Client: My target is a chalcone isomerase domain-containing protein from Pseudomonadota: MIASRWLWLVLLLSGSAFADWREALPDSRVVGSGDFSVFGFRIYSARLWSPAKPFVADAPMALELTYHRDIDREDLVDASIDEIQRISGSAVSDQQLSVWRQQMQQSFVDVQPGMKITGVYLPGREARFYVGPKLQHVVQDSEFAKAFFSIWLDPKTRNPDLREQLLGK

My starting nanobody is: QLQLVESGGGLVQAGGSMRLSCAASGFRSLVAAGWHRQAPGKQRELVAKILYGTTYYDDSVKGRFTISRDNTKNTVYLQMNSLKVEDTAVYYCAAGFSWIGDDDAYWGQGTQVTVSS

Structure prediction before any mutation:
Amino acid sequence: MIASRWLWLVLLLSGSAFADWREALPDSRVVGSGDFSVFGFRIYSARLWSPAKPFVADAPMALELTYHRDIDREDLVDASIDEIQRISGSAVSDQQLSVWRQQMQQSFVDVQPGMKITGVYLPGREARFYVGPKLQHVVQDSEFAKAFFSIWLDPKTRNPDLREQLLGK
Amino acid sequence: QLQLVESGGGLVQAGGSMRLSCAASGFRSLVAAGWHRQAPGKQRELVAKILYGTTYYDDSVKGRFTISRDNTKNTVYLQMNSLKVEDTAVYYCAAGFSWIGDDDAYWGQGTQVTVSS
Repeated sequence: MIASRWLWLVLLLSGSAFADWREALPDSRVVGSGDFSVFGFRIYSARLWSPAKPFVADAPMALELTYHRDIDREDLVDASIDEIQRISGSAVSDQQLSVWRQQMQQSFVDVQPGMKITGVYLPGREARFYVGPKLQHVVQDSEFAKAFFSIWLDPKTRNPDLREQLLGK
Repeated sequence: QLQLVESGGGLVQAGGSMRLSCAASGFRSLVAAGWHRQAPGKQRELVAKILYGTTYYDDSVKGRFTISRDNTKNTVYLQMNSLKVEDTAVYYCAAGFSWIGDDDAYWGQGTQVTVSS
């Protein structure tokens, strides 16, 4: 009876050891972290990871978001589209945005407090999206990958304090 | 041009009800909004705010006031019930059009609410 309880505890601990996005970016370390709020509503905590030493613009990276609110997938997609349009302006066509919307609809899920979505940026190649440890979707579009991470890291971001915190400044 | 217009204020007797409206124009998506009020001689104070379906109310108005949003009209409402003389103030709508970053709030001109005893 006692031995079977120990085997159960070992299996539970073993089940929590996987970090799938780290397979894409081995030897990643935290560059910086911060919180995002809107009107005093705490939305998520963010952590930026990279194997680059030092971190430079356009490096491989993972942006790990831990949500603190219920948010529907379509609201996550709409907010991302709005910020990409604002930052990129006329450099992105309506046709591109329609394709990118469809890709984000496959990449995101409804979130609840404590859930993580991690975006992995592979420069010149793609963005990968993880829900917790599970690979949810890969967007094989280097222009999308760059535009998506610009939401947090472009100087025109709506949250320059979060950008500085993510960059370890 | 981004603009917020409050309406629905006026004179009401204590115990009465009133609904304030805040119409947003020029916004692509109204994701966060709130109502503040400023009584004579006081600082502006938060009354209620909403982000998608999540709401917050100041303790002085909980159970009496309800904030809601109509996304199809880009309009935010404040339903005020069981009004008290202490609710007399200019009510201001505040809004942001993106939740991705910290926003500077956009403010309306305000609408006067006067509660008479």

How does it sit on the target?

Consultant: The model finds no reliable placement for it. Every structure and binding outcome here is computed, not measured. Numbering runs sequentially along each chain, without an antibody scheme.

Client: Do A32L in CDR1 and A95Y in CDR3 together weaken binding?

Consultant: Yes, they are predicted to. With neither version convincingly placed, contacts cannot say why. The start remains the working design.

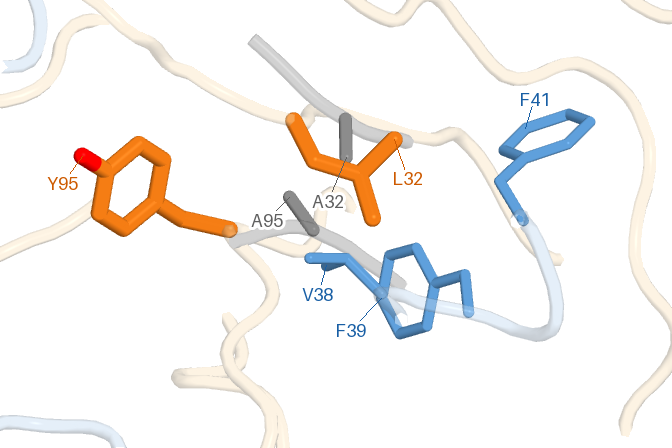
A32L and A95Y near target Val38, Phe39 and Phe41, with old side chains gray, new ones orange and target residues blue. These views use one predicted model apiece and draw its polar contacts as dashes; the text counts only contacts that most of the models share.

Client: How does Y52W, in CDR2, stack up against the working design?

Consultant: Roughly level in the prediction. Its placement is still uncertain, and Tyr52 stays.

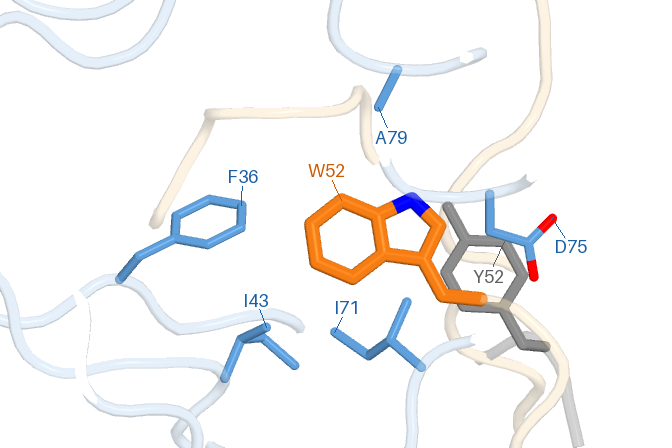
Y52W with target Ile43, Ile71 and Asp75.

Client: Would you tag D102T, in CDR3, as better, worse or a tie?

Consultant: Better, by a large predicted margin. The nanobody now has a credible placement, with Thr102 against target Arg158. Shedding a negative charge may help near target Glu83, though that is an inference. D102T is carried forward.

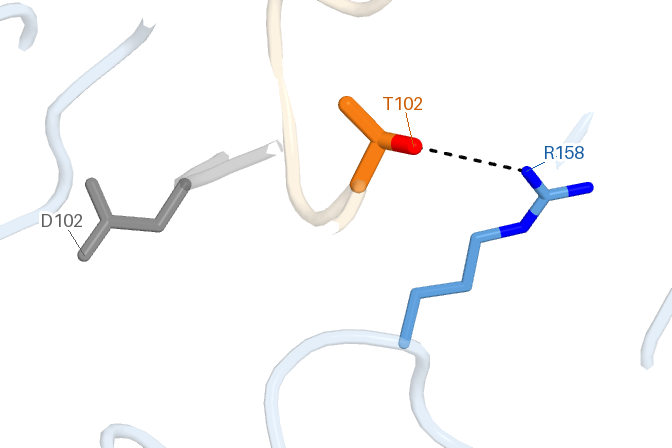
D102T beside target Arg158, with the old binder laid onto the new pose.

Client: Trp99 in CDR3 rests on target Ile43, Ile71 and Asp75. Does W99M leave affinity intact?

Consultant: No, predicted affinity drops. Met99 lies against target Leu76, Ala79 and Trp152 instead, with a backbone hydrogen bond to Tyr44. The binder's Arg28 and Tyr52 gain contacts, while Val31, Ala32 and Ile100 lose some. The broad indole ring probably holds the loop in register, so Trp99 stays.

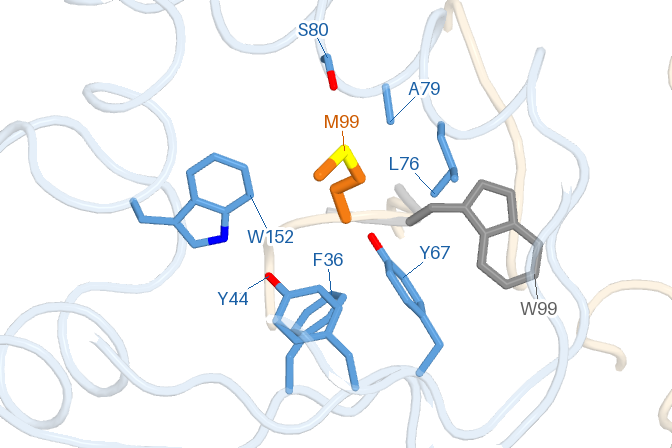
W99M among target Tyr44, Leu76, Ala79 and Trp152.

Client: Ala105 in CDR3 touches target Phe39. Would you estimate that A105L strengthens, weakens or preserves binding?

Consultant: Strengthens it greatly, by this estimate. Leu105 meets the same ring, and the binder's framework Leu46 joins in. The longer side chain likely buries target Phe39 more fully. A105L enters the working design.

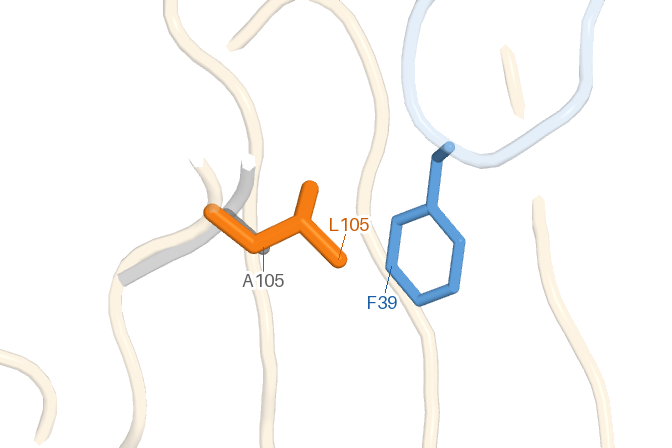
A105L beside target Phe39.

Client: Ile50 in CDR2 only grazes target Phe41. Does I50L weaken binding?

Consultant: Yes, in the model it does. Leu50 makes the same glancing contact, so the interface offers no explanation. Ile50 stays.

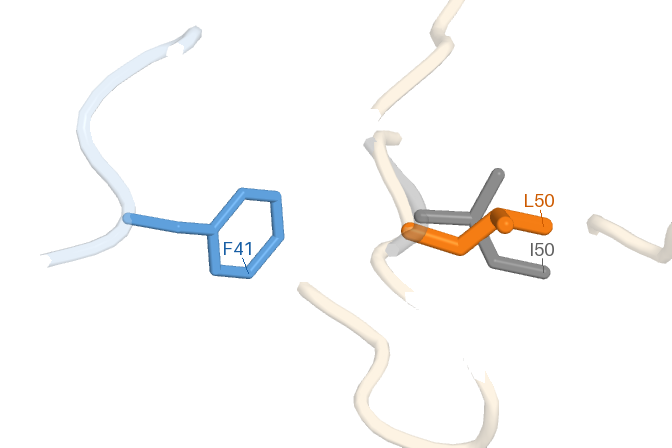
I50L beside target Phe41.

Client: Ile100 in CDR3 contacts target Ala79, Ser80 and Trp152, with a backbone hydrogen bond to Tyr44. How does I100V compare with the working design?

Consultant: About level in predicted binding. Val100 retains target Ala79 and the Tyr44 bond, and trades its other packing for a backbone hydrogen bond to Trp152. Those changes may cancel out. Ile100 is kept.

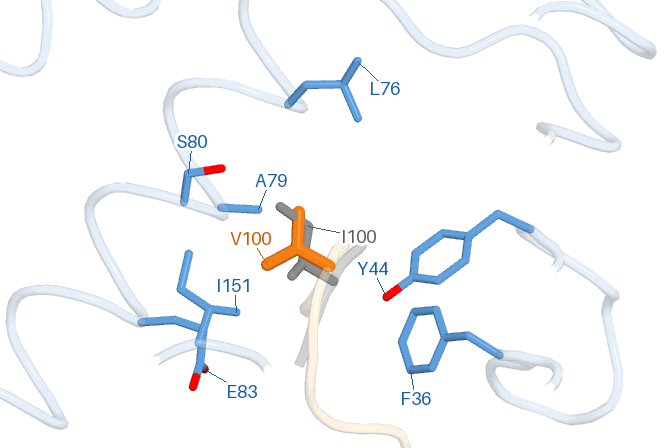
I100V among target Tyr44, Ala79 and Ser80.

Client: Thr54 in CDR2 leans on target Phe41 and hydrogen-bonds to Arg69. Is T54D better, worse or a tie?

Consultant: A predicted tie. Asp54 forms a salt bridge with target Arg69 but leaves Phe41, so the charge pair may just repay the lost packing. Thr54 remains.

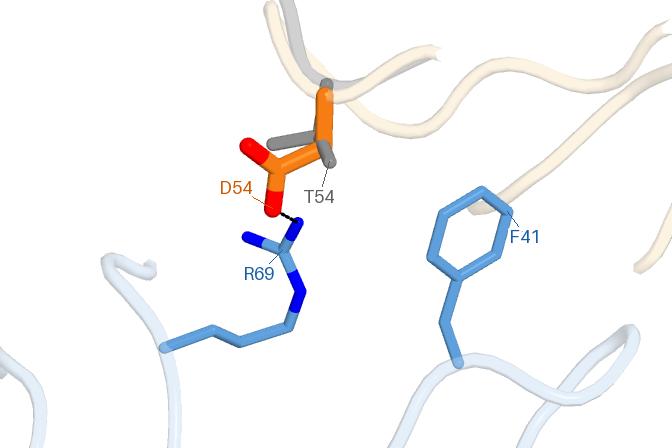
T54D with target Phe41 and Arg69.

Client: Gly101 in CDR3 brushes target Phe36, Glu83, Arg158 and Asn159. Does G101V leave affinity unchanged?

Consultant: No, predicted affinity actually increases. Val101 nestles against target Glu83, Ile151 and Trp152, with a backbone hydrogen bond to Asn159. It seems to fill space that glycine leaves empty, outweighing a lost hydrogen bond between binder Tyr52 and target Asp75. G101V is adopted.

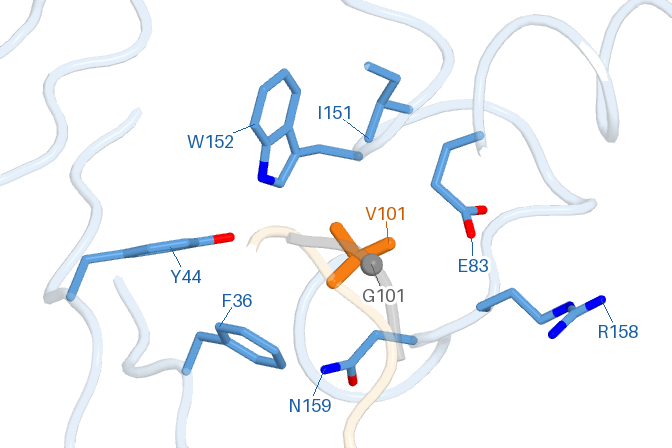
G101V among target Glu83, Ile151, Trp152 and Asn159.

Client: Given those Val101 contacts, what is your estimate for V101P: stronger, weaker or preserved binding?

Consultant: Much weaker, by this estimate. Pro101 meets target Phe36, Trp152, Asn159 and Leu162, bonding backbone to backbone with Asn159. Despite some new contacts elsewhere, binder Ile100 loses its bond to target Tyr44 and its packing against Trp152. Proline's rigid ring probably distorts the loop. Val101 stays.

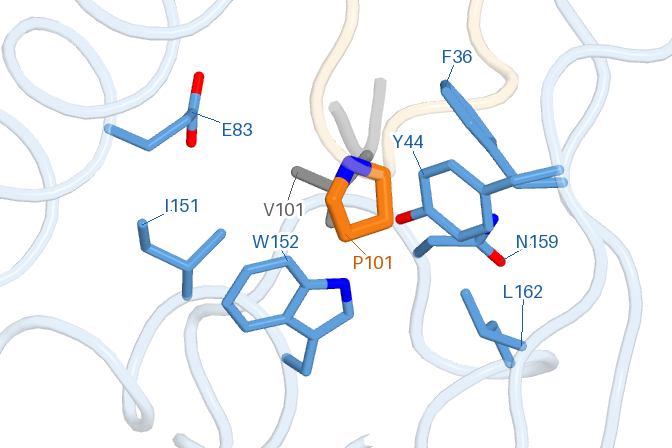
V101P among target Phe36, Trp152, Asn159 and Leu162.

Client: In the working design, Ile100 and Val101 both touch target Ile151 and Trp152. Does pairing I100V with V101P weaken binding?

Consultant: Yes, predicted binding falls sharply. Val100 contacts target Ala79, Glu83 and Ile151, and Pro101 contacts Phe36, Tyr44, Trp152, Asn159 and Leu162, but both positions lose their backbone hydrogen bonds. A smaller neighbor apparently cannot rescue proline, and neither swap is kept.

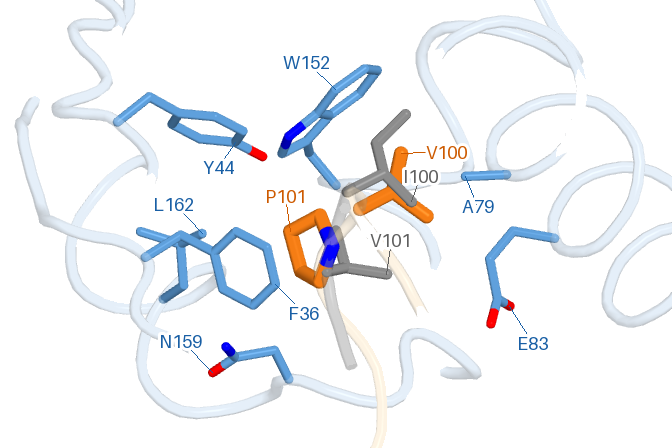
I100V and V101P with target Tyr44, Ala79, Trp152 and Asn159.

Client: Ala33 in CDR1 skims target Phe39. Lys49 in CDR2 hydrogen-bonds to that residue's backbone and lies against it and target Phe41. How does a candidate with A33F and K49V stack up?

Consultant: Far behind the working design, as modelled. Phe33 still hardly reaches target Phe39, and Val49 touches both rings without the hydrogen bond. Binder Tyr56 gains a contact, while Ala32, Ile100 and Val101 lose packing. The missing bond or the added bulk could be responsible; this pair cannot separate them. Both are dropped.

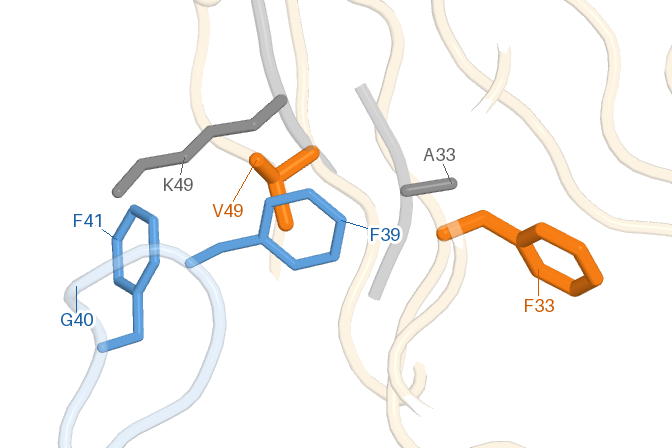
A33F and K49V with target Phe39, Gly40 and Phe41.

Client: Leu30 in CDR1 has no lasting target contact, while Thr102 hydrogen-bonds to target Glu83 and touches Arg158. Better, worse or a tie for L30I with T102N?

Consultant: Better, in the prediction. Ile30 also lacks a steady partner, and Asn102 keeps target Arg158 but gives up the Glu83 bond. Binder Asp104 gains a salt bridge to target Arg158, and binder Tyr52 a hydrogen bond to the backbone of target Asp70. These may explain the gain, though neither swap can be credited alone. Both are carried forward.

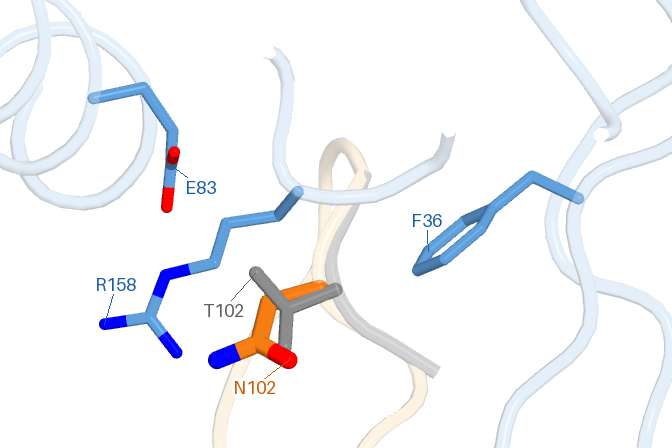
T102N with target Phe36, Glu83 and Arg158.

Client: Arg28 in CDR1 touches target Asp78 and forms a salt bridge with Asp82. Val101 still meets target Glu83, Ile151, Trp152 and Asn159. Do R28I and V101P leave affinity intact?

Consultant: No, computed affinity drops steeply. Ile28 loses hold of the target. Pro101 contacts target Ile151, Trp152 and Leu162 and bonds to Asn159, but the binder's links to target Tyr44 and Asp70 and its salt bridge to Arg158 disappear. Proline is already costly alone, so the share due to R28I is unclear. Neither is adopted.

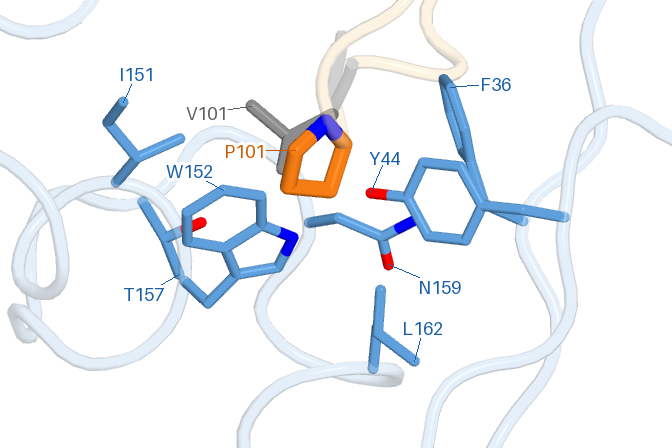
V101P among target Ile151, Trp152, Asn159 and Leu162.

Client: Ala32 sits against target Phe39 and Phe41, with Val101 placed as before. Would A32R with V101W strengthen, weaken or preserve binding?

Consultant: Weaken it greatly, by this estimate. The candidate has no dependable placement, so there are no contacts to read. Either large side chain might overcrowd a snug site. Both are set aside.

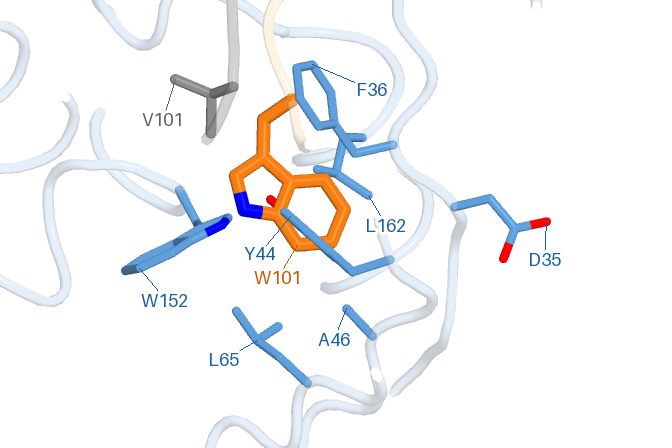
V101W near target Phe36, Tyr44 and Trp152, with the candidate laid onto the earlier design's pose.

Client: Which design comes out best overall?

Consultant: The one carrying L30I, G101V, D102N and A105L, which has a confident modelled interface and is predicted to bind far better than the start: QLQLVESGGGLVQAGGSMRLSCAASGFRSIVAAGWHRQAPGKQRELVAKILYGTTYYDDSVKGRFTISRDNTKNTVYLQMNSLKVEDTAVYYCAAGFSWIVNDDLYWGQGTQVTVSS

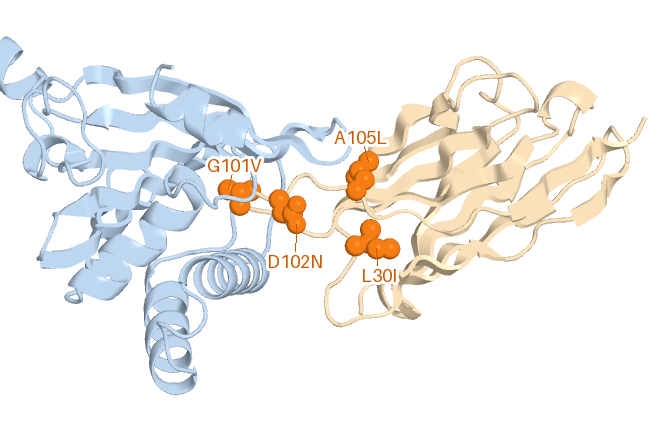
The whole final complex, with the target pale blue, the binder pale orange and side chains that differ from the start as orange spheres.

Client: What does this target want from a binder?

Consultant: The predictions favor a nonpolar cradle around target Phe39 and Phe41, built chiefly from binder Ala32, Leu46, Leu51 and Leu105, with Lys49 adding a hydrogen bond. In CDR3 they favor a broad aromatic at 99, isoleucine or valine at 100 with its backbone bonded to target Tyr44, and a compact valine at 101 against target Ile151 and Trp152.

Around that core, they favor a neutral polar residue at 102 and a polar partner for target Arg69 at 54. The best model also pairs binder Arg28 with target Asp82, and binder Asp104 with target Arg158.

They disfavor proline at 101, methionine at 99, aspartate at 102 and leucine at 50. Bulk at 32 or 33, valine at 49 and tryptophan at 101 also look risky, though that evidence comes only from paired swaps.